User: The target is a CMP/dCMP-type deaminase domain-containing protein. Its site combines an exposed strand with neighbouring helices, and the binder is a 74-residue minibinder.

Target sequence: MGPEERATATMYTSGEHCAMCAAAHAWVGLGRVVFVASVEQLAGWQKEFRDEDGSSGGEMPVAPLPIRVIAPGIPVHGPVPELEEQIKDLHRQWAKNRDDFRG

Starting binder: GPGLGVQLLVYPRGDRELARVIAQEGFRVEVFFADLTDDPPAAFERVLRRMRSPRAREMFRTVIRLYRRVRAQQ

Structure prediction before any mutation:
Amino acid sequence: MGPEERATATMYTSGEHCAMCAAAHAWVGLGRVVFVASVEQLAGWQKEFRDEDGSSGGEMPVAPLPIRVIAPGIPVHGPVPELEEQIKDLHRQWAKNRDDFRG
Amino acid sequence: GPGLGVQLLVYPRGDRELARVIAQEGFRVEVFFADLTDDPPAAFERVLRRMRSPRAREMFRTVIRLYRRVRAQQ
């Protein structure tokens, strides 16, 4: 796929890119990103789940900045509230199962 | 640590070169590719069959719903 074809590609994602993925997306020259949950929502949910379970956990090592701050040329669409509960529930289950597997 | 993420790249042609380039650029989540030019339902089923995790499959079905929602707005 050439550079011009990459620019027409749309990425559909469960969550907005973190800073590393946003940078990679920009350097590859991909087009639009459509996401269900924003990076701010994801960060907030991770904190919420830590607080609920009393699990120890550090701050994310990378600030949860939106794509528009990191790579402003990337067209974005999201969040999509109608799909939020599904995504949040899956992230909650992952957080709980991860703790169980450690224990 | 990082959360579970599933990404679907929609493009008019299959392109394993793009998958390799994306992996080299350090994406932290799995990126799934679907060539939707001929038969989108069959392309989605091919991706789902490769997924071993029930939670990953549910996440991908949600991404499929996202795709369909956006297409219905055209």
């Amino acid at each position: 796929m050439g550079p011009e074809e990459r620019a027409t590609a749309t990425m559909y994602t469960s969550g907005e890119h973190c800073a590393m993925c946003a940078a990679a997306h920009a350097w590859v020259g991909l087009g639009r990103v459509v996401f269900v949950a924003s990076v701010e929502q994801l960060a907030g949910w991770q904190k919420e789940f830590r607080d609920e379970d009393g699990s120890s956990g550090g701050e994310m090592p990378v600030a949860p900045l939106p794509i528009r701050v990191i790579a402003p040329g990337i067209p974005v669409h999201g969040p999509v509230p109608e799909l939020e509960e599904q995504i949040k529930d899956l992230h909650r289950q992952w957080a709980k199962n991860r703790d169980d597997f450690r224990g | 640590g990082p959360g579970l993420g599933v990404q679907l790249l929609v493009y008019p042609r299959g392109d394993r070169e793009l998958a390799r380039v994306i992996a080299q650029e350090g994406f932290r989540v799995e990126v799934f590719f679907a060539d939707l030019t001929d038969d989108p339902p069959a392309a989605f089923e091919r991706v789902l069959r490769r997924m071993r995790s029930p939670r990953a499959r549910e996440m991908f079905r949600t991404v499929i719903r996202l795709y369909r929602r956006v297409r219905a707005q055209q």

How do they meet?

Model: Every structure and outcome here is a model's prediction, with no experiment behind it. The binder's first strand pairs with target Thr10, Tyr12 and Ser14 through backbone hydrogen bonds. Its second helix lies against target Tyr12, Leu83, Ile87 and Leu90.

User: Each round mutates the current lead, initially the starting binder. What about asparagine in place of Leu9 and tyrosine in place of Arg13?

Model: That ranks worse. Leu9 rests on target Ala9 and Met11, while Arg13 forms a salt bridge with target Glu5. The variant cannot be placed reliably; losing hydrophobic surface, charge or both may be responsible.

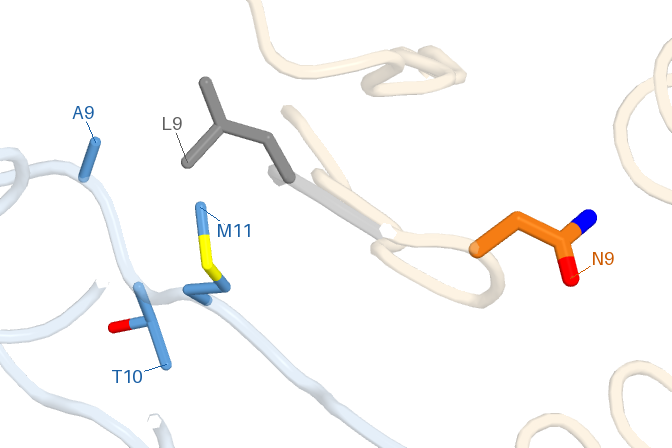
Asparagine in place of Leu9, overlaid on the earlier pose near target Ala9 and Met11, with the old side chain gray, the new orange and the target blue. The close-ups each come from a single predicted structure, whose polar contacts are dashed; the text counts only contacts that most of the models share.

User: Valine in place of Leu8, leucine in place of Val10 and valine in place of Met59?

Model: The ranking hardly moves. Both strand positions keep their backbone hydrogen bonds, and the shorter Val59 leaves target Ser14 but still reaches Leu90.

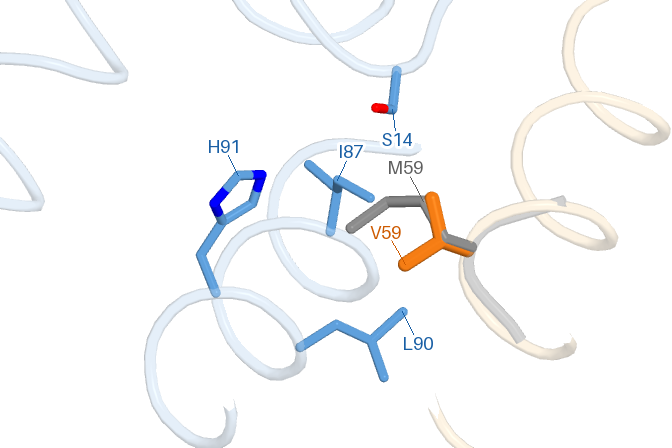
Valine in place of Met59, near target Ser14 and Leu90.

User: Valine in place of Asp15 and arginine in place of Leu66?

Model: By the model, binding is less likely. Asp15 hydrogen-bonds to target Met1, and Leu66 nestles among target Tyr12, Val34, Val36 and Leu83. The new pose is uncertain, but burying a charge there is plausibly costly.

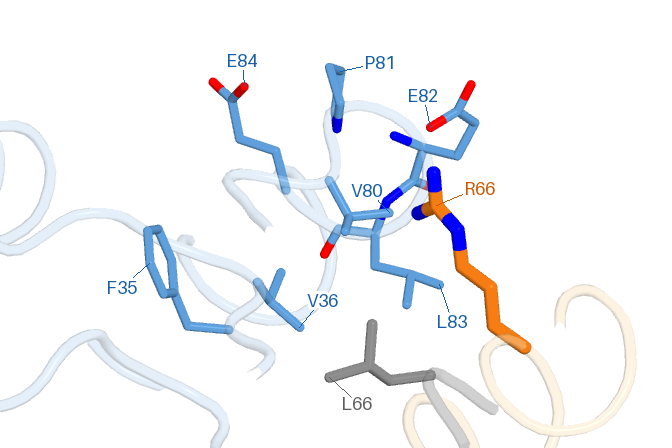
Arginine in place of Leu66, overlaid on the earlier pose near target Val36 and Leu83.

User: Glutamate in place of Pro2 and asparagine in place of Asp15?

Model: It ranks about level. Position 2 only grazes target Trp94 either way. Asn15 still touches target Met1 without the hydrogen bond, suggesting that bond is dispensable.

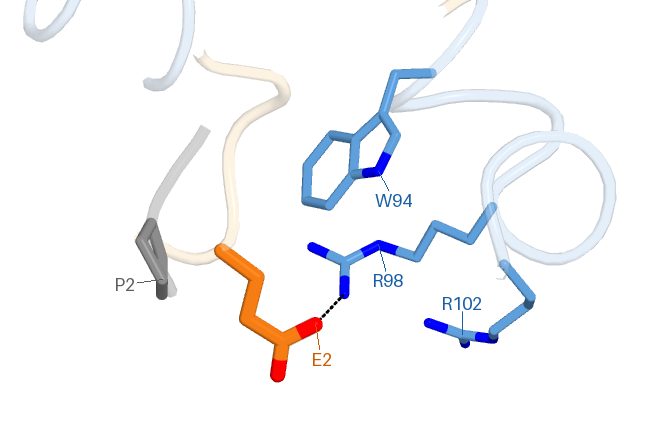
Glutamate in place of Pro2, near target Trp94.

User: Arginine in place of Val63 and tyrosine in place of Arg69?

Model: There is no real change. Arg63 adds a hydrogen bond to target Ser14, and Tyr69 replaces the salt bridge to target Glu82 with a hydrogen bond. Binder Val6 loses its bonds to target Ser14, perhaps offsetting any gain.

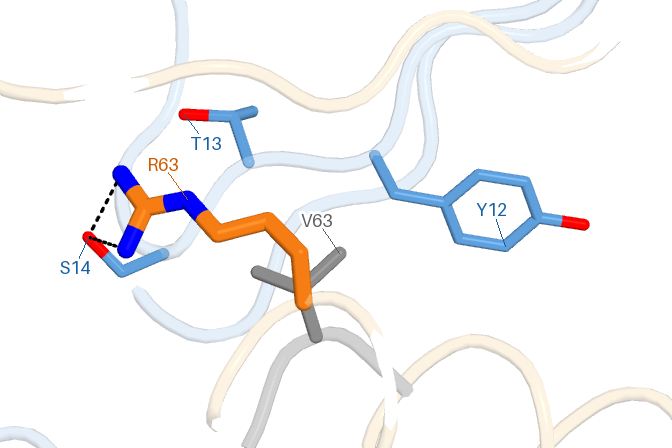
Arginine in place of Val63, near target Tyr12 and Ser14.

User: Valine in place of Glu25 and leucine in place of Gly26?

Model: These rank much like the current lead. Val25 makes no lasting contact, and Leu26 settles against target Ala24 while binder Val21 leaves target Val28, possibly an even trade.

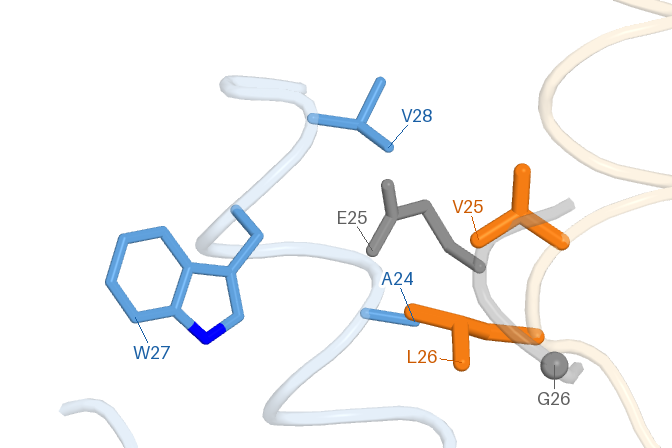
Valine in place of Glu25 and leucine in place of Gly26, near target Ala24.

User: Isoleucine in place of Leu9, phenylalanine in place of Val21 and glutamine in place of Glu58?

Model: The model finds binding about equally likely. Ile9 keeps target Met11 but drops Ala9, Phe21 loses target Val28, and Gln58 still leans on target Leu90.

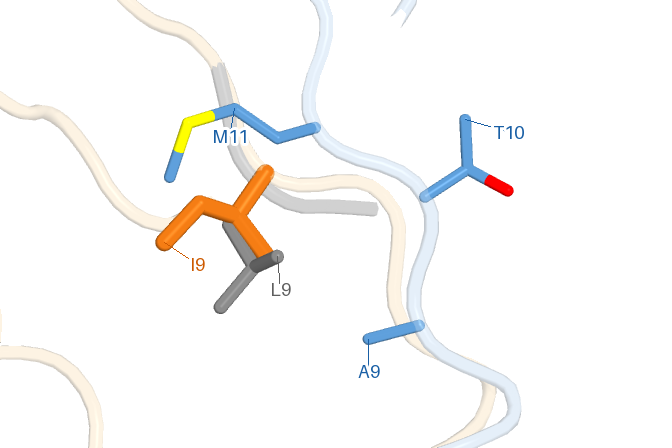
Isoleucine in place of Leu9, near target Ala9 and Met11.

User: Tryptophan in place of Glu25, proline in place of Val29 and threonine in place of Val31?

Model: This ranks better and becomes the current lead. Where Glu25 skims target Ala24, the broad tryptophan ring covers target Ala24, Trp27 and Val28. Pro29 and Thr31 make little or no contact, so added hydrophobic packing is a plausible explanation, though no mutation is isolated.

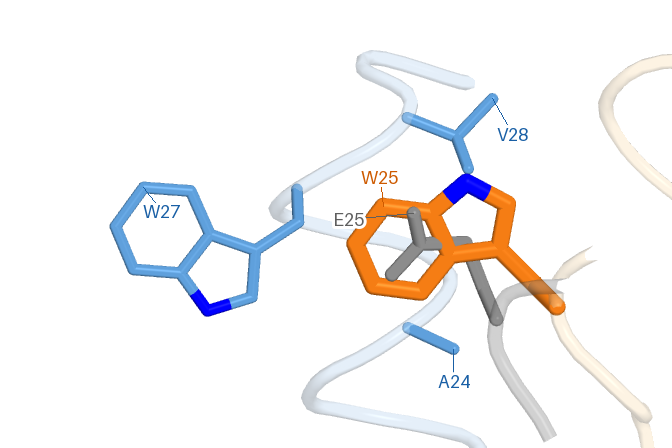
Tryptophan in place of Glu25, near target Ala24, Trp27 and Val28.

User: Isoleucine in place of Val6 and asparagine in place of Gln7?

Model: The result is roughly a tie. Ile6 preserves backbone pairing with target Ser14, and the shorter Asn7 hydrogen-bonds to target Thr13 instead of His17.

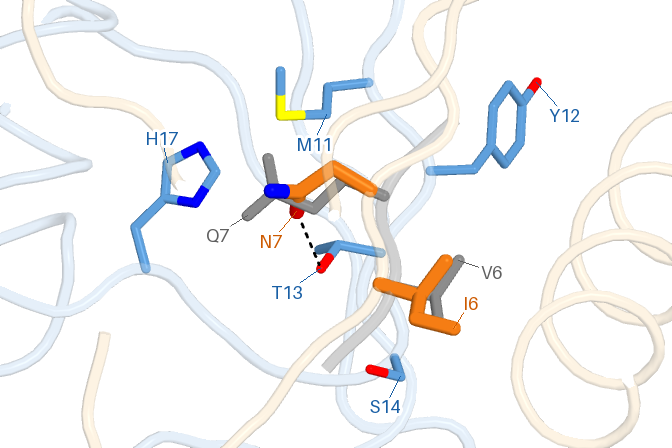
Isoleucine in place of Val6 and asparagine in place of Gln7, near target Thr13 and Ser14.

User: Asparagine in place of Ser53, tryptophan in place of Thr62 and asparagine in place of Val63?

Model: Together they rank worse. In the current lead, Ser53 bonds to target Asp100's backbone, Thr62 meets target Ile87, and Val63 meets target Tyr12 and Ser14. Without a dependable new pose, crowding at 62 and polarity at 63 remain guesses.

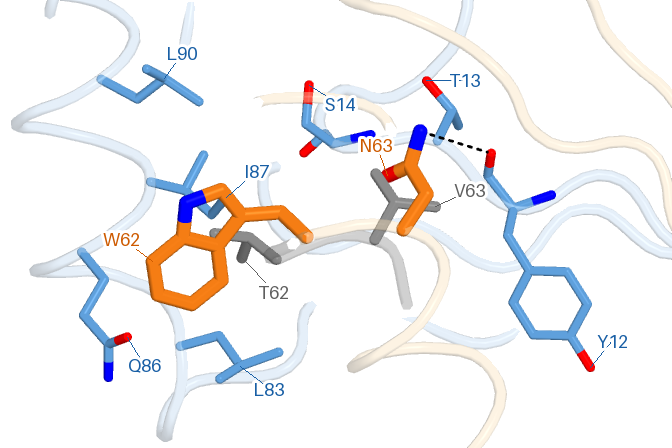
Tryptophan in place of Thr62 and asparagine in place of Val63, near target Tyr12 and Ile87.

User: Leucine in place of Val10, tryptophan in place of Tyr11 and glutamine in place of Val63?

Model: Binding is far less likely, by the model. The original residues touch target Ala9, Tyr12 and Ser14; their replacements have no clear placement. Leu10 is tolerated in round two, which shifts suspicion toward bulky Trp11 or polar Gln63.

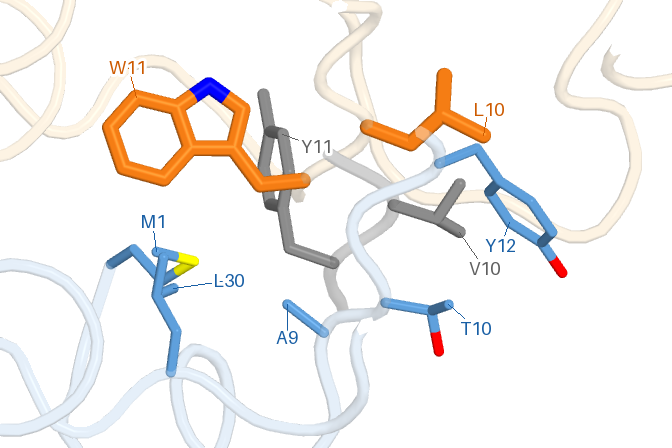
Leucine in place of Val10 and tryptophan in place of Tyr11, near target Ala9 and Tyr12.

User: Asparagine in place of Arg28 and methionine in place of Val63?

Model: The pair ranks far better, and both carry forward. Position 28 gives up a faint contact with target Cys21. Met63 lies on target Thr13 and Ser14, leaving Tyr12, which binder Leu8 now touches. A flexible, nonpolar side chain may fit better here, though Asn28 could contribute.

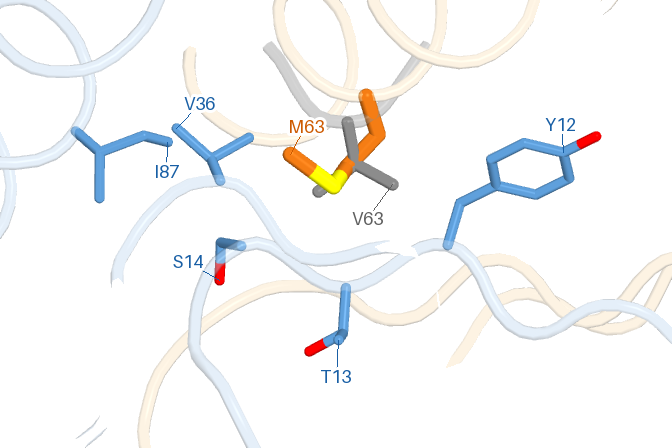
Methionine in place of Val63, near target Thr13 and Ser14.

User: Methionine in place of Val70 and lysine in place of Gln74?

Model: This ranks far worse. Met70 reaches beyond target Tyr12 to Val34 and His77, while position 74 loses its slight touch on target Arg32. Binder Leu8 and Thr62 leave target Tyr12 and Leu83 respectively, so extra bulk may disturb packing elsewhere.

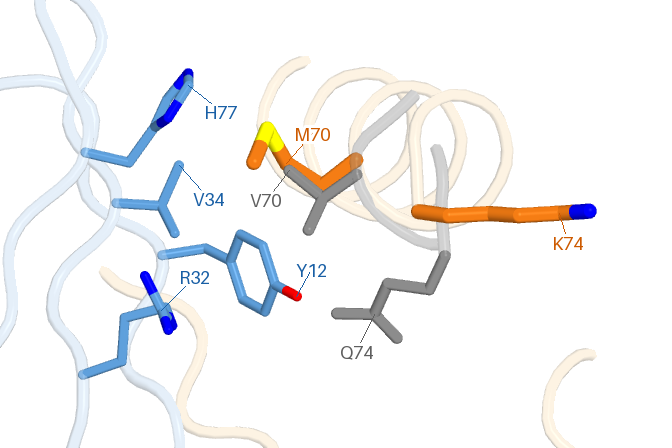
Methionine in place of Val70 and lysine in place of Gln74, near target Tyr12 and Arg32.

User: Leucine in place of Pro12 and phenylalanine in place of Arg13?

Model: The model makes binding much less likely. Pro12 touches target Thr8, and Arg13 pairs with target Glu5. No trustworthy pose emerges, but phenylalanine cannot form that salt bridge, a possible cause shared with round one.

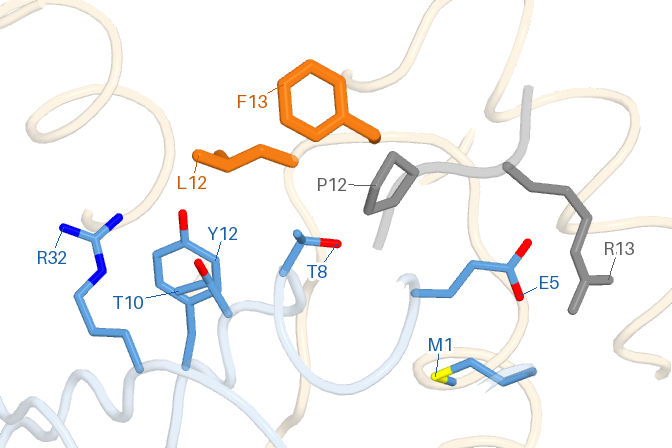
Leucine in place of Pro12 and phenylalanine in place of Arg13, overlaid on the earlier pose near target Glu5 and Thr8.

User: Isoleucine in place of Val10 and glutamine in place of Tyr67?

Model: That combination ranks much worse. Both original residues press against target Tyr12. The variant's position is unresolved, but disrupted packing around that ring is a reasonable inference.

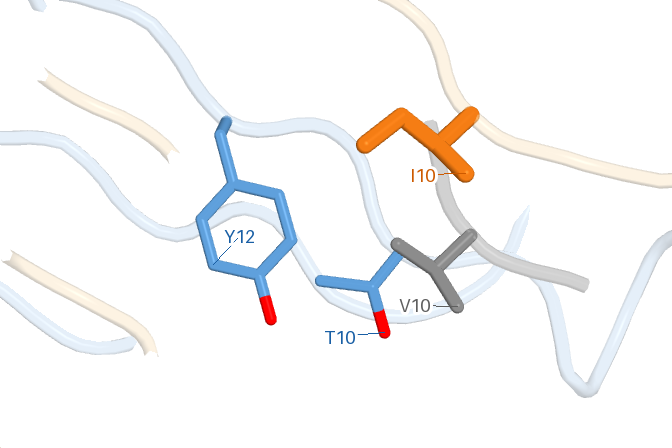
Isoleucine in place of Val10, near target Thr10 and Tyr12.

User: Glutamine in place of Glu58 and valine in place of Thr62?

Model: It ranks far worse, with no reliable pose. Glu58 touches target Leu90; Thr62 sits against target Leu83 and Ile87 and hydrogen-bonds to Gln86. Since Gln58 is tolerated in round seven, losing threonine's hydroxyl is the likelier cause.

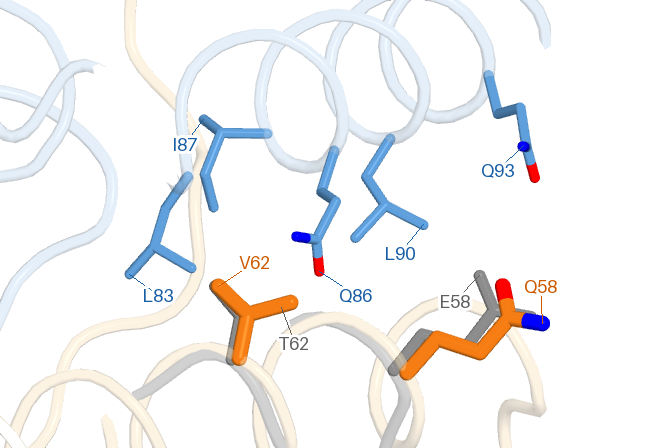
Glutamine in place of Glu58 and valine in place of Thr62, near target Gln86 and Leu90.

User: Glutamine in place of Asn28 and isoleucine in place of Arg55?

Model: Predicted binding becomes far less likely. Gln28 merely brushes target Cys21. Ile55 touches target Leu90, Gln93 and Trp94 but loses arginine's hydrogen bond to Gln93. The binder shifts and Thr62's bond to target Gln86 disappears, losses that may outweigh the new packing.

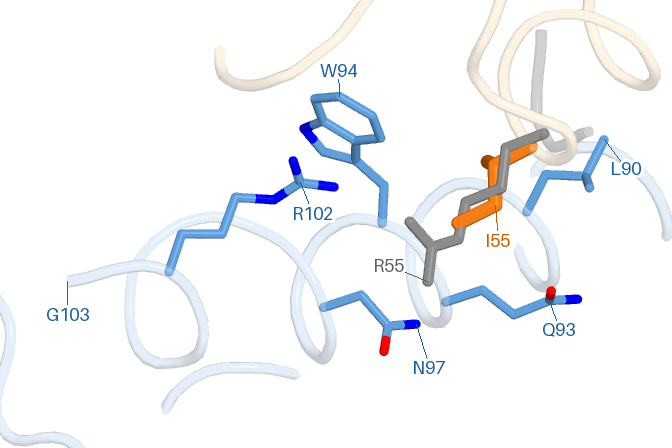
Isoleucine in place of Arg55, near target Gln93 and Trp94.

User: Arginine in place of Pro12 and alanine in place of Phe27?

Model: The variant ranks better and takes over as the current lead. Position 12 trades packing on target Thr8 for a glancing contact with Glu5, and position 27 has no stable contact before or after. The contacts do not explain the gain.

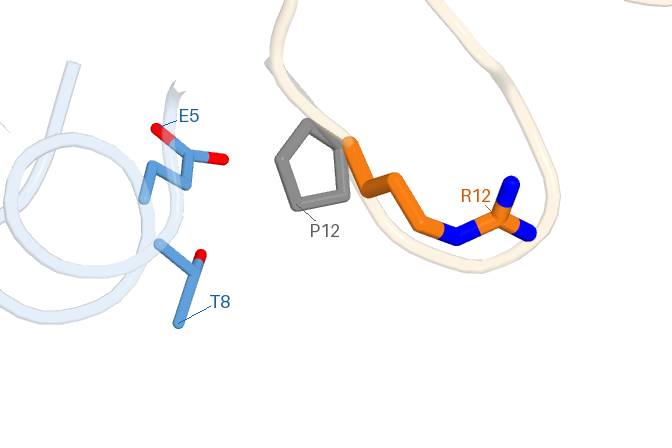
Arginine in place of Pro12, near target Glu5 and Thr8.

User: Tyrosine in place of Val6, tyrosine in place of Gln7 and leucine in place of Tyr11?

Model: These rank far worse. Position 6 loses its backbone bonds to target Ser14, position 7 its packing on target Met11, and position 11 its hold on target Met1 and Ala9. The binder moves, perhaps because the new rings crowd the paired strands.

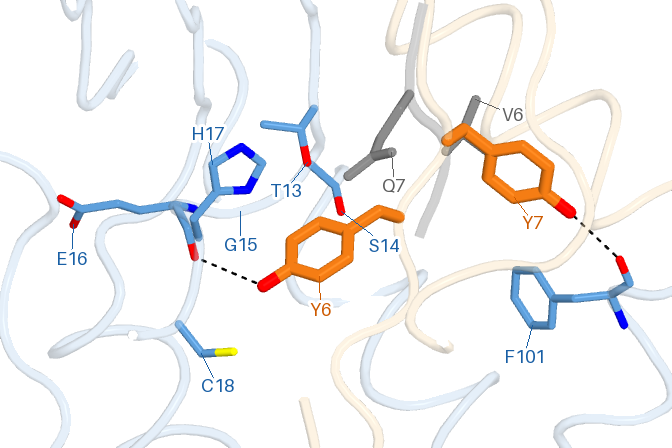
Tyrosines in place of Val6 and Gln7, near target Thr13 and Ser14.

User: Which design is best overall?

Model: The one from round eighteen, which ranks far better than the start. It carries Arg12, Trp25, Ala27, Asn28, Pro29, Thr31 and Met63.

Final binder: GPGLGVQLLVYRRGDRELARVIAQWGANPETFFADLTDDPPAAFERVLRRMRSPRAREMFRTMIRLYRRVRAQQ

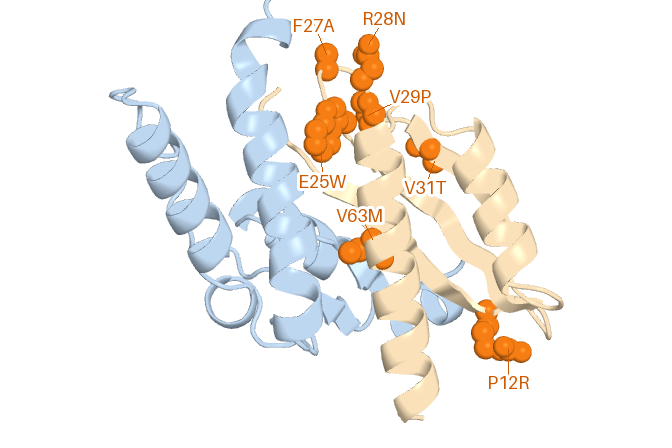
The final complex, with the target pale blue, the binder pale orange and side chains that differ from the start as orange spheres.

User: What does this target want from a binder?

Model: The predictions favor a binder strand whose positions 6, 8 and 10 pair with target Ser14, Tyr12 and Thr10. Modest aliphatic side chains suit those positions, with Tyr11 against target Ala9 and Arg13 facing target Glu5.

On the binder's helix, they favor Met63 beside target Ser14, Leu66 in its hydrophobic pocket, and Tyr67 and Val70 against target Tyr12. Polar Arg55, Thr62 and Arg69 meet target Gln93, Gln86 and Glu82 respectively. Binder Trp25 adds aromatic packing, although its partners in the final model are target Leu90, Trp94 and Phe101, so its placement is less certain.

Because the mutations come in groups, individual lessons remain inferences. The predictions favor avoiding charge at binder position 66, extra bulk at 70, aromatic rings at 6 and 7, and loss of Tyr67's ring or the polar groups at 13, 55 and 62.